# An antibody Fv against a YqcC-like domain

## The starting interface

The target is a YqcC-like domain-containing protein from Reinekea.

Target sequence: MSQDVCHLLDQCQALMERQNQWQTIAPLPRKLMSTAPFMVDTLSFLEWFQWVYIARLRALIEAGQPLPQGALVAPYAEESLKADGAENPELIALIRQLDELI

Starting Fv: VH: QVQLVQSGAEVKKPGASVKVSCKASGYDFFMYIIHWVRQAPGQRPEWMGWIYLFGGITKYSQKFQDRVNLTRDTSASTVFMELINLRFEDTAIYYCIRSNNGGPWGQGTLVTVSS VL: EIVLTQSPLSLPVTLGQPASISCRSSQDLSSEFGIIRLNWFQQRPGQSPRRLIYKGSNRDSGVPDRFSGSGSGTDFTLRISRVEAEDIGVYYCMQSRDYVVTFGQGTRLEIK

Predicted complex (target, then binder):
């Protein structure tokens, strides 16, 4: 399970890199301290996905810690990207696979 | 640890409505769906629907879609199940269930419908 | 609607003996990635259901290793290798494929 999750996270990163949507400079620390759901008040979905979701899952896997079982991200991702006019079916498919495995 | 705490038992008359609350504790509650099921005496649990806490997206079983309403208060980490036009057959224990992996379950809320 | 059919519905067992409970689904419960959306629950008298097994075969935290789940496709089994007195109760299978939930009828486990 952890290897399959790692593989999907790598595919998400590679896809976002090909789409020029993978950032090399982190958001300001204050933005990452939000307590709002998905940090919607300070981060876009793609920023939250890269700097919070992927980063935290990779850290948990490296530490041998449990993943957040039953978490569901695809509904938010799809709604948020559609609202921004940035629909991304290929990324959503990867996120649905992550939701299914976790 | 995630815990689901439900509101207390209720006694209602036929034709009334009931609103049962389910409060989730835990940092990531907004990333989960909450299923609602009920279990009448001596029967298997019966699914009523689910709500995704972020955005309030819902799905209802066909049996209950005209009588059940699932809502949430995101700031209180709480979901609500309202069942209207109660009948004697609605006497059951009502449970909330976090996630699509079968749990955790709330402690249950007994709703008794009697004249 | 996916129908789950359990057998037996009543299961008297001698302490220390194995027990097996079958759950048959009207439809395949596997995803294209092999994720089985079948769970097993124990309900002791007067208590909420307790999850024993999730995703077909994964034992929940704190569940004794005498409990195991197996099966694929449409046929699933909960096995108790050695029944203890605390195992008395009703056992349910539950499926959640496509976020729609159904339960089996329940199997009442009793000690002879």
């Amino acid at each position: 399970m952890s290897q399959d999750v790692c593989h999907l996270l790598d595919q998400c990163q590679a896809l976002m890199e090909r789409q020029n949507q993978w950032q090399t400079i982190a958001p300001l620390p204050r933005k990452l301290m939000s307590t709002a759901p998905f940090m919607v008040d300070t981060l876009s979905f793609l920023e939250w996905f890269q700097w919070v979701y992927i980063a935290r899952l990779r850290a948990l896997i490296e530490a041998g810690q449990p993943l957040p079982q039953g978490a569901l991200v695809a509904p938010y991702a799809e709604e948020s990207l559609k609202a921004d006019g940035a629909e991304n079916p290929e990324l959503i498919a990867l996120i649905r696979q992550l939701d299914e495995l976790i | 640890q995630v815990q689901l705490v439900q509101s207390g038992a209720e006694v209602k008359k036929p034709g009334a409505s009931v609103k049962v609350s389910c409060k989730a504790s835990g940092y990531d509650f907004f990333m989960y769906i909450i299923h609602w099921v009920r279990q009448a005496p001596g029967q298997r649990p019966e699914w009523m629907g689910w709500i995704y806490l972020f955005g309030g997206i819902t799905k209802y079983s066909q049996k209950f879609q005209d009588r059940v309403n699932l809502t949430r208060d995101t700031s209180a980490s709480t979901v609500f199940m309202e069942l209207i036009n109660l009948r004697f057959e609605d006497t059951a224990i009502y449970y909330c269930i976090r996630s699509n992996n079968g749990g955790p379950w709330g402690q249950g809320t007994l709703v008794t419908v009697s004249s | 609607e996916i129908v789950l059919t359990q057998s037996p519905l009543s299961l008297p067992v001698t302490l220390g003996q194995p027990a097996s409970i079958s759950c048959r689904s009207s439809q395949d419960l596997s995803s294209e990635f092999g994720i089985i959306r079948l769970n097993w629950f124990q309900q002791r008298p007067g208590q909420s259901p307790r999850r024993l097994i999730y995703k077909g075969s994964n034992r929940d935290s704190g569940v004794p290793d005498r409990f195991s789940g197996s099966g694929s496709g449409t046929d699933f089994t909960l096995r108790i290798s050695r029944v203890e007195a605390e195992d008395i109760g009703v056992y349910y299978c539950m499926q959640s494929r496509d976020y729609v939930v159904t339960f089996g009828q329940g199997t009442r486990l009793e000690i002879k």

The structures and outcomes here come from a prediction model, not from measurement, and real binding may differ. Numbering is sequential along each chain. Binder residues are marked VH or VL, and unmarked residues are the target's.

CDR-H1 and CDR-H2 lie against Pro37 and Phe38, the Gly70–Leu72 loop and the helical Pro75 and Tyr76. VL meets Gln69, Leu72 and the target's C-terminal end around Glu100. Each mutant is built on the incumbent, the best design so far, and compared with it.

## The contacts around Leu72

VH Ser99 rests on Gly70, and VL Tyr99 on Leu72. Would VH S99I + VL Y99L be expected to raise or lower binding?

Result: Lower it sharply, most likely. No reliable pose emerges. Isoleucine may crowd the loop, or leucine may cover Leu72 less well than a ring.

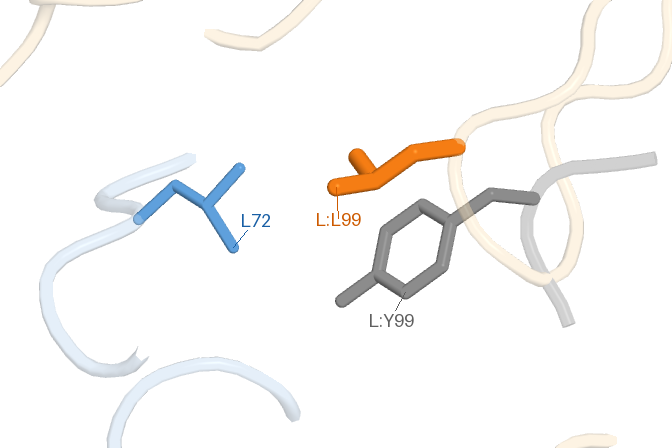
VL Y99L beside Leu72, with the old side chain gray, the new one orange and target residues blue. Throughout, dashed lines are the polar contacts of just the one model drawn; the text goes by what most predictions agree on, which may be fewer bonds.

VH Phe30 lies on Pro37 and Phe38. VH Tyr52 hydrogen-bonds to the Leu72 backbone and packs against Leu72 and Pro75. VL Tyr54, a framework residue, hydrogen-bonds to Gln69, and VL Tyr99 touches Leu72. Is VH F30K + VH Y52G + VL Y54K + VL Y99F a help, a hindrance or neither?

Result: A large predicted hindrance. The model cannot place this mutant with confidence, plausibly because so much aromatic surface goes at once.

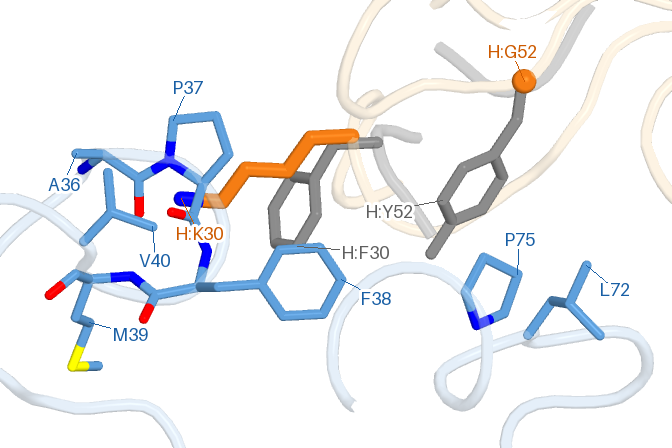
VH Y52G and VH F30K, laid onto the earlier pose, near Pro37, Phe38, Leu72 and Pro75.

VH Phe54 covers Pro37, Phe38, Val40 and Tyr76, VH Tyr52 holds Leu72, and VL Ser31 hydrogen-bonds to Glu100. If the incumbent acquires VH Y52E + VH F54V + VL S31I, which way would binding move?

Result: Far downward, most likely, with no dependable pose. A carboxylate and a short valine probably suit this nonpolar surface poorly, and isoleucine lacks serine's hydroxyl.

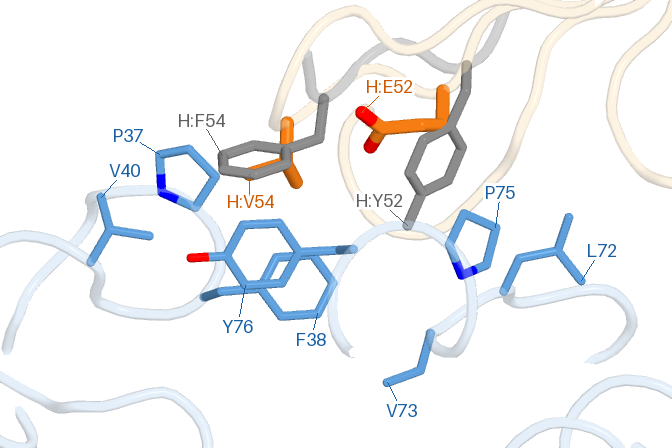
VH F54V and VH Y52E with Phe38, Leu72, Pro75 and Tyr76.

VH Tyr32 sits on Gly70 and Ala71, while VH Ile33 grazes Leu72, the partner of VH Tyr52. Does the VH Y32F + VH I33Y + VH Y52F mutant lose affinity?

Result: Yes, predicted affinity falls. The pose shifts: VH Phe32 meets Trp48 and Val73, VH Tyr33 meets Leu72, and VH Phe52 meets Tyr76. Both VH Met31 and VH position 52 lose their hydrogen bonds to the Leu72 backbone, so the tyrosine hydroxyl may help fix the alignment.

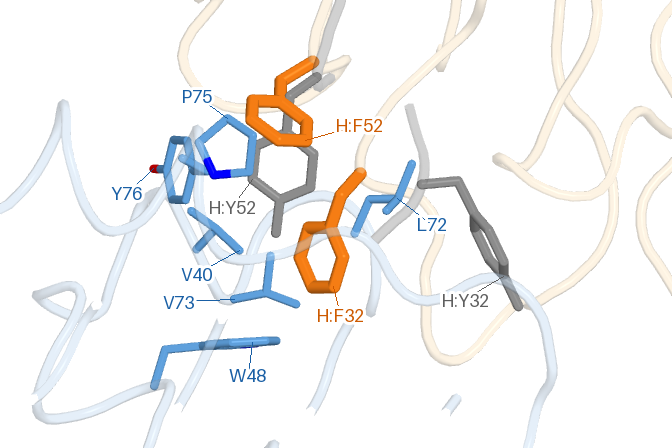
VH Y32F and VH Y52F near Trp48, Val73 and Tyr76, with the old binder laid onto the new pose.

## CDR-H3, VL and the target's C-terminal end

VH Asn100 has no lasting contact, and VH Asn101 brushes Gln69, Gly70 and Ile102. VL Phe33 packs against Gln97 and Glu100, and VL Ile35 against Glu100 and Leu101. Does VH N100R + VH N101H + VL F33L + VL I35V leave binding intact?

Result: Yes, and predicted binding improves, making this mutant the incumbent. VH Arg100 forms a salt bridge with Glu100, while VH His101 stays marginal. VL Leu33 adds Leu101 to its contacts, and VL Val35 keeps only Leu101. Charge pairing and a closer fit to the helix could both contribute.

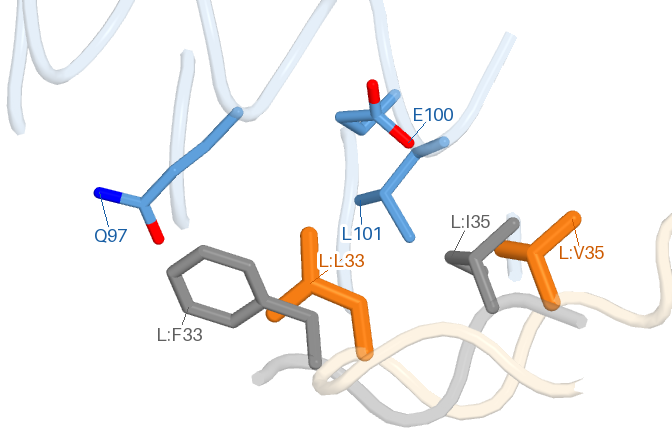
VL F33L and VL I35V against Gln97, Glu100 and Leu101.

VH Arg100 now pairs with Glu100, and VL Tyr54 leans on Gln69. Were the binder to carry VH R100P + VL Y54W, how would it fare?

Result: Likely far worse than the incumbent. No pose is trustworthy. Proline removes the charge and may distort CDR-H3, while tryptophan may be too bulky beside Gln69.

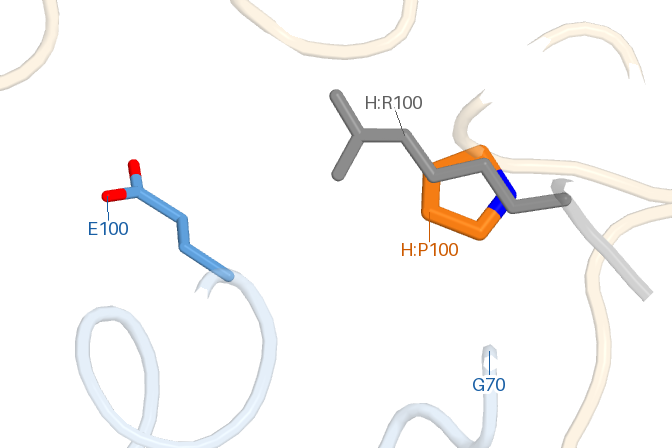
VH R100P with Gly70 and Glu100.

## CDR-H2 and its neighbors

VH Tyr52 grips Leu72 and Pro75, VH Phe54 touches Phe38 and Tyr76, and VL Leu33 lies along Gln97, Glu100 and Leu101. Should VH Y52R + VH F54L + VL L33I raise or lower binding?

Result: Lower it greatly, most likely. The model finds no convincing placement. Losing both CDR-H2 rings seems a likelier cause than the modest VL change.

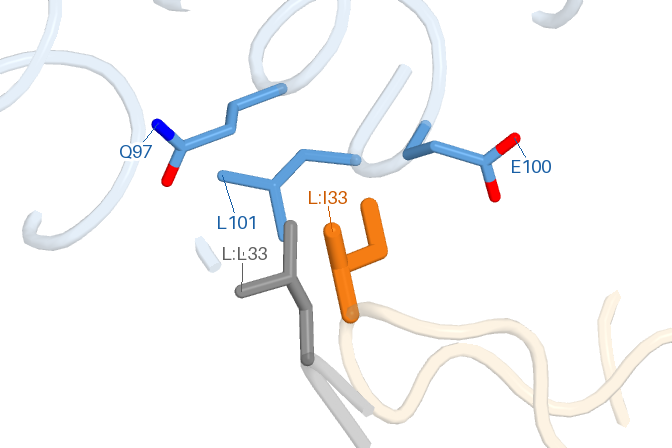
VL L33I, laid onto the earlier pose, beside Gln97, Glu100 and Leu101.

VL Arg37 binds Glu100 through a salt bridge and a hydrogen bond to its backbone, while VH Tyr52 bonds to Leu72. What is the verdict on VH Y52D + VL R37F: help, hindrance or neither?

Result: A major hindrance, as modelled. VH Asp52 leaves Leu72 for Tyr76, VL Phe37 merely rests on Glu100, and VH Arg100 loses its salt bridge. Aspartate probably cannot replace the tyrosine's reach and packing.

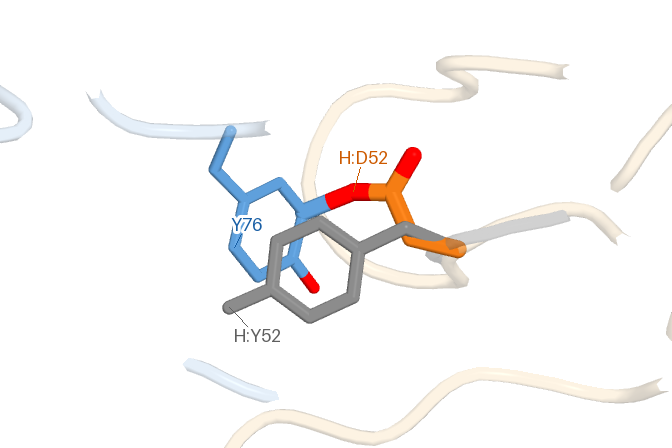
VH Y52D near Tyr76, with the old binder laid onto the new pose.

VH Ser99 now only skims Gln69 and Gly70, and VH Tyr52 spans Leu72 and Pro75. With VH Y52S + VH S99V, where would binding go?

Result: Steeply downward, most likely. The pose shifts, VH Ser52 makes no stable contact, and VH Val99 hardly reaches Leu72. A hydroxyl on so short a side chain apparently cannot substitute for tyrosine's.

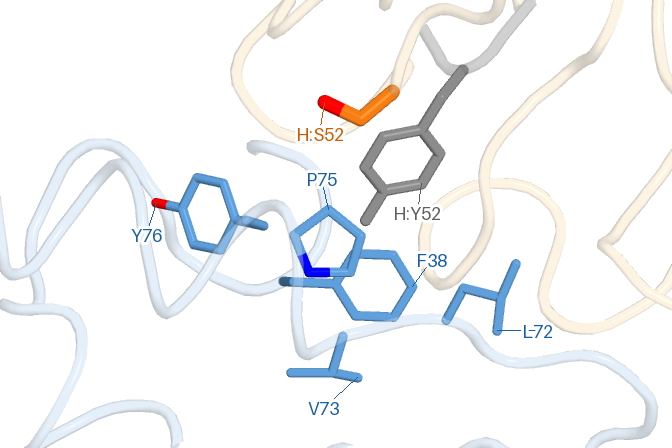
VH Y52S with Leu72, Pro75 and Tyr76.

VH Tyr32 covers Gly70 and Ala71, and VH Tyr52 covers Leu72 and Pro75. Does VH Y32D + VH Y52V cost affinity?

Result: Yes, a large loss is predicted. Neither new side chain holds on to the target. VH Ile33 and VH Trp50 pick up Leu72, but seemingly cannot make up for the missing rings.

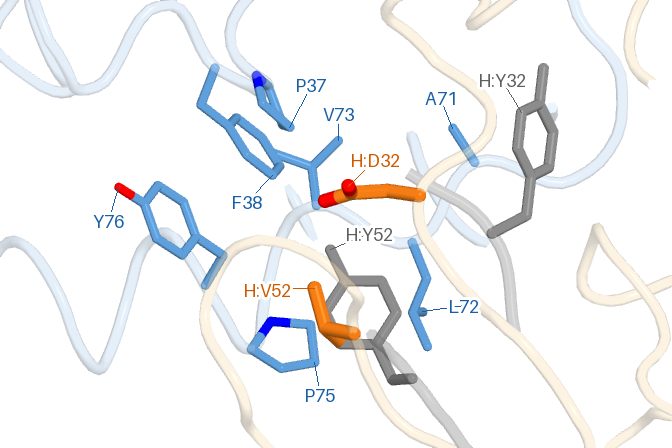
VH Y52V and VH Y32D near Ala71, Leu72 and Pro75.

VH Gly55 makes no regular contact, and VH Ile57 just grazes Pro75. Is binding left intact by VH G55L + VH I57K?

Result: Yes, and it is predicted to improve, so this mutant becomes the incumbent. VH Leu55 packs against Pro75 and Glu79, and VH Lys57 forms a salt bridge with Glu79. Elsewhere, VH Asp28 pairs with Arg56. The gain plausibly comes from covering more of the helix while keeping the neighboring aromatics.

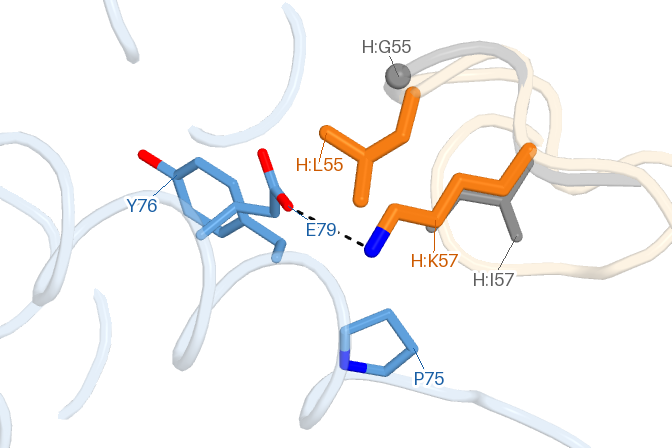
VH G55L and VH I57K beside Pro75, Tyr76 and Glu79.

## CDR-H1 and the VL contacts

VH Tyr32 lies over Gly70 and Ala71, and VL Tyr54 against Gln69. How would a binder carrying VH Y32W + VL Y54H fare?

Result: Likely much worse than the incumbent. VH Trp32 keeps the packing and adds a hydrogen bond to the Gln69 backbone, but VL His54 scarcely meets Gln69, and VH Met31 leaves Ala71. These small changes do not readily explain so large a drop.

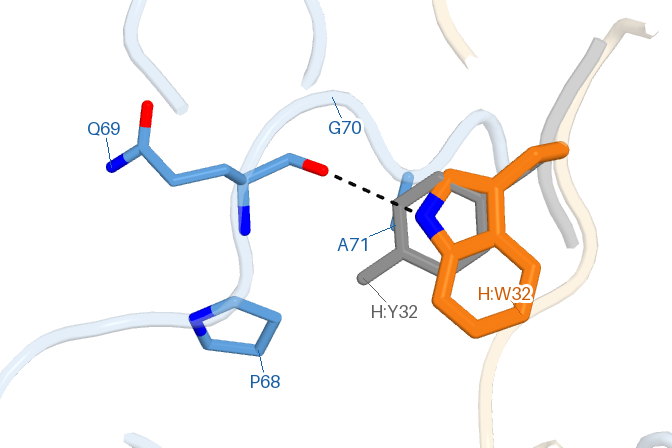
VH Y32W with Gln69, Gly70 and Ala71.

VH Phe30 packs against Pro37 and Phe38, and VH Arg100 pairs with Glu100. Would VH F30G + VH R100D be expected to raise or lower binding?

Result: Lower it substantially, most likely. VH Gly30 only brushes Ala71, VH Asp100 finds no partner, and the VH Asp28 bridge to Arg56 breaks. Glycine offers no side chain to pack, and aspartate may be repelled by Glu100.

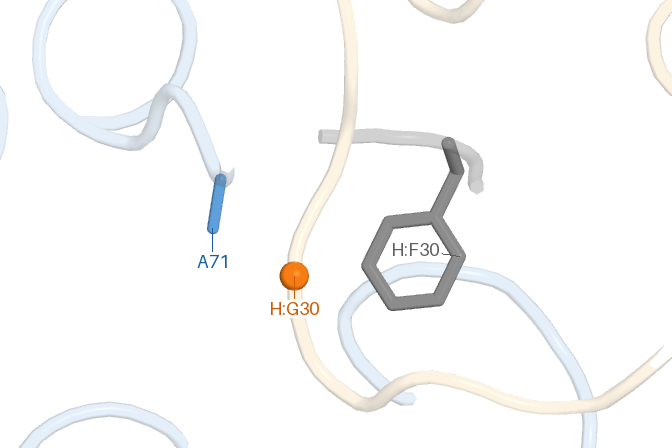
VH F30G near Ala71, with the old binder laid onto the new pose.

VH Phe30 rests on Pro37 and Phe38, VH Lys57 pairs with Glu79, and VL Ser31 touches Glu100. Does VH F30L + VH K57S + VL S31K help, hinder or do neither?

Result: It hinders predicted binding. VH Leu30 moves to Tyr53, Pro68 and Ala71, while VH Ser57 and VL Lys31 make no lasting contact. Leucine may seat CDR-H1 less well than the ring, though the mutations cannot be separated.

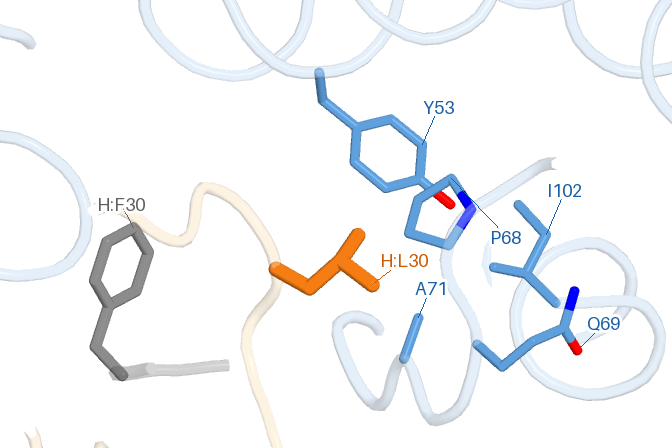
VH F30L near Tyr53, Pro68 and Ala71, with the old binder laid onto the new pose.

VH Tyr27 grazes Arg56, and VL Leu33 contacts Gln97, Glu100 and Leu101. If the incumbent gains VH Y27K + VL L33K, which way would binding move?

Result: Probably nowhere, and the incumbent stays. VH Lys27 is out of steady contact. VL Lys33 hydrogen-bonds to Gln97 and still packs against Gln97 and Leu101, its long chain perhaps standing in for leucine. The VH Lys57 salt bridge disappears, suggesting it is dispensable.

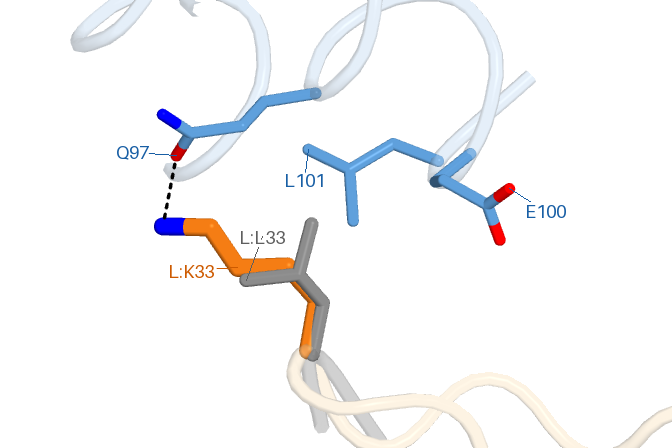
VL L33K against Gln97, Glu100 and Leu101.

VH Ile33 hardly reaches Leu72, VH Leu53 has no firm contact, and VL Arg37 binds both the side chain and backbone of Glu100. Does the VH I33L + VH L53P + VL R37N mutant lose affinity?

Result: No, it gains predicted affinity and becomes the incumbent. VH Leu33 packs against Leu72, while VH Pro53 and VL Asn37 have no steady partner. VH Arg100 trades its salt bridge for a hydrogen bond to the Glu100 backbone. Better packing on Leu72, or a CDR-H2 stiffened by proline, may outweigh the lost charge pairs.

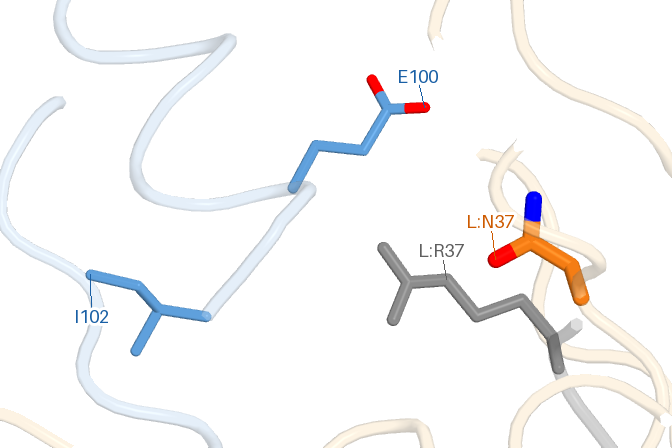
VL R37N with Glu100 and Ile102.

## The whole interface

That last incumbent is the best design overall, predicted to bind far better than the start and with a confidently modelled interface. It carries VH I33L + L53P + G55L + I57K + N100R + N101H and VL F33L + I35V + R37N.

Final Fv: VH: QVQLVQSGAEVKKPGASVKVSCKASGYDFFMYLIHWVRQAPGQRPEWMGWIYPFLGKTKYSQKFQDRVNLTRDTSASTVFMELINLRFEDTAIYYCIRSRHGGPWGQGTLVTVSS VL: EIVLTQSPLSLPVTLGQPASISCRSSQDLSSELGVINLNWFQQRPGQSPRRLIYKGSNRDSGVPDRFSGSGSGTDFTLRISRVEAEDIGVYYCMQSRDYVVTFGQGTRLEIK

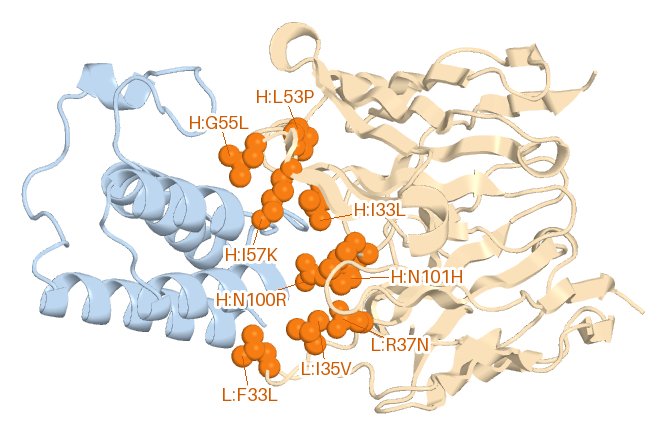
The final complex, with the target pale blue, the binder pale orange and side chains that differ from the start as orange spheres.

No mutation appears alone, so preferences at single positions are inferences. The predictions favor an aromatic core: VH Phe30 and VH Phe54 on Pro37 and Phe38, VH Tyr32 on Gly70 and Ala71, and VL Tyr54 on Gln69. VH Tyr52 has the most support, since every mutant replacing it fares worse. It and VH Met31 hydrogen-bond to the backbone of Leu72, whose side chain is covered by VH Leu33 and VL Tyr99.

Around that core, the predictions favor leucine at VH 55 against Pro75 and Glu79, arginine at VH 100 near Glu100, and aliphatic packing on the C-terminal helix from VL 33 and VL 35, with lysine tolerated at VL 33. Salt bridges to Glu79 and Glu100 appear optional. The changes to avoid are replacing the core rings, especially with small or charged residues, and putting aspartate or proline at VH 100.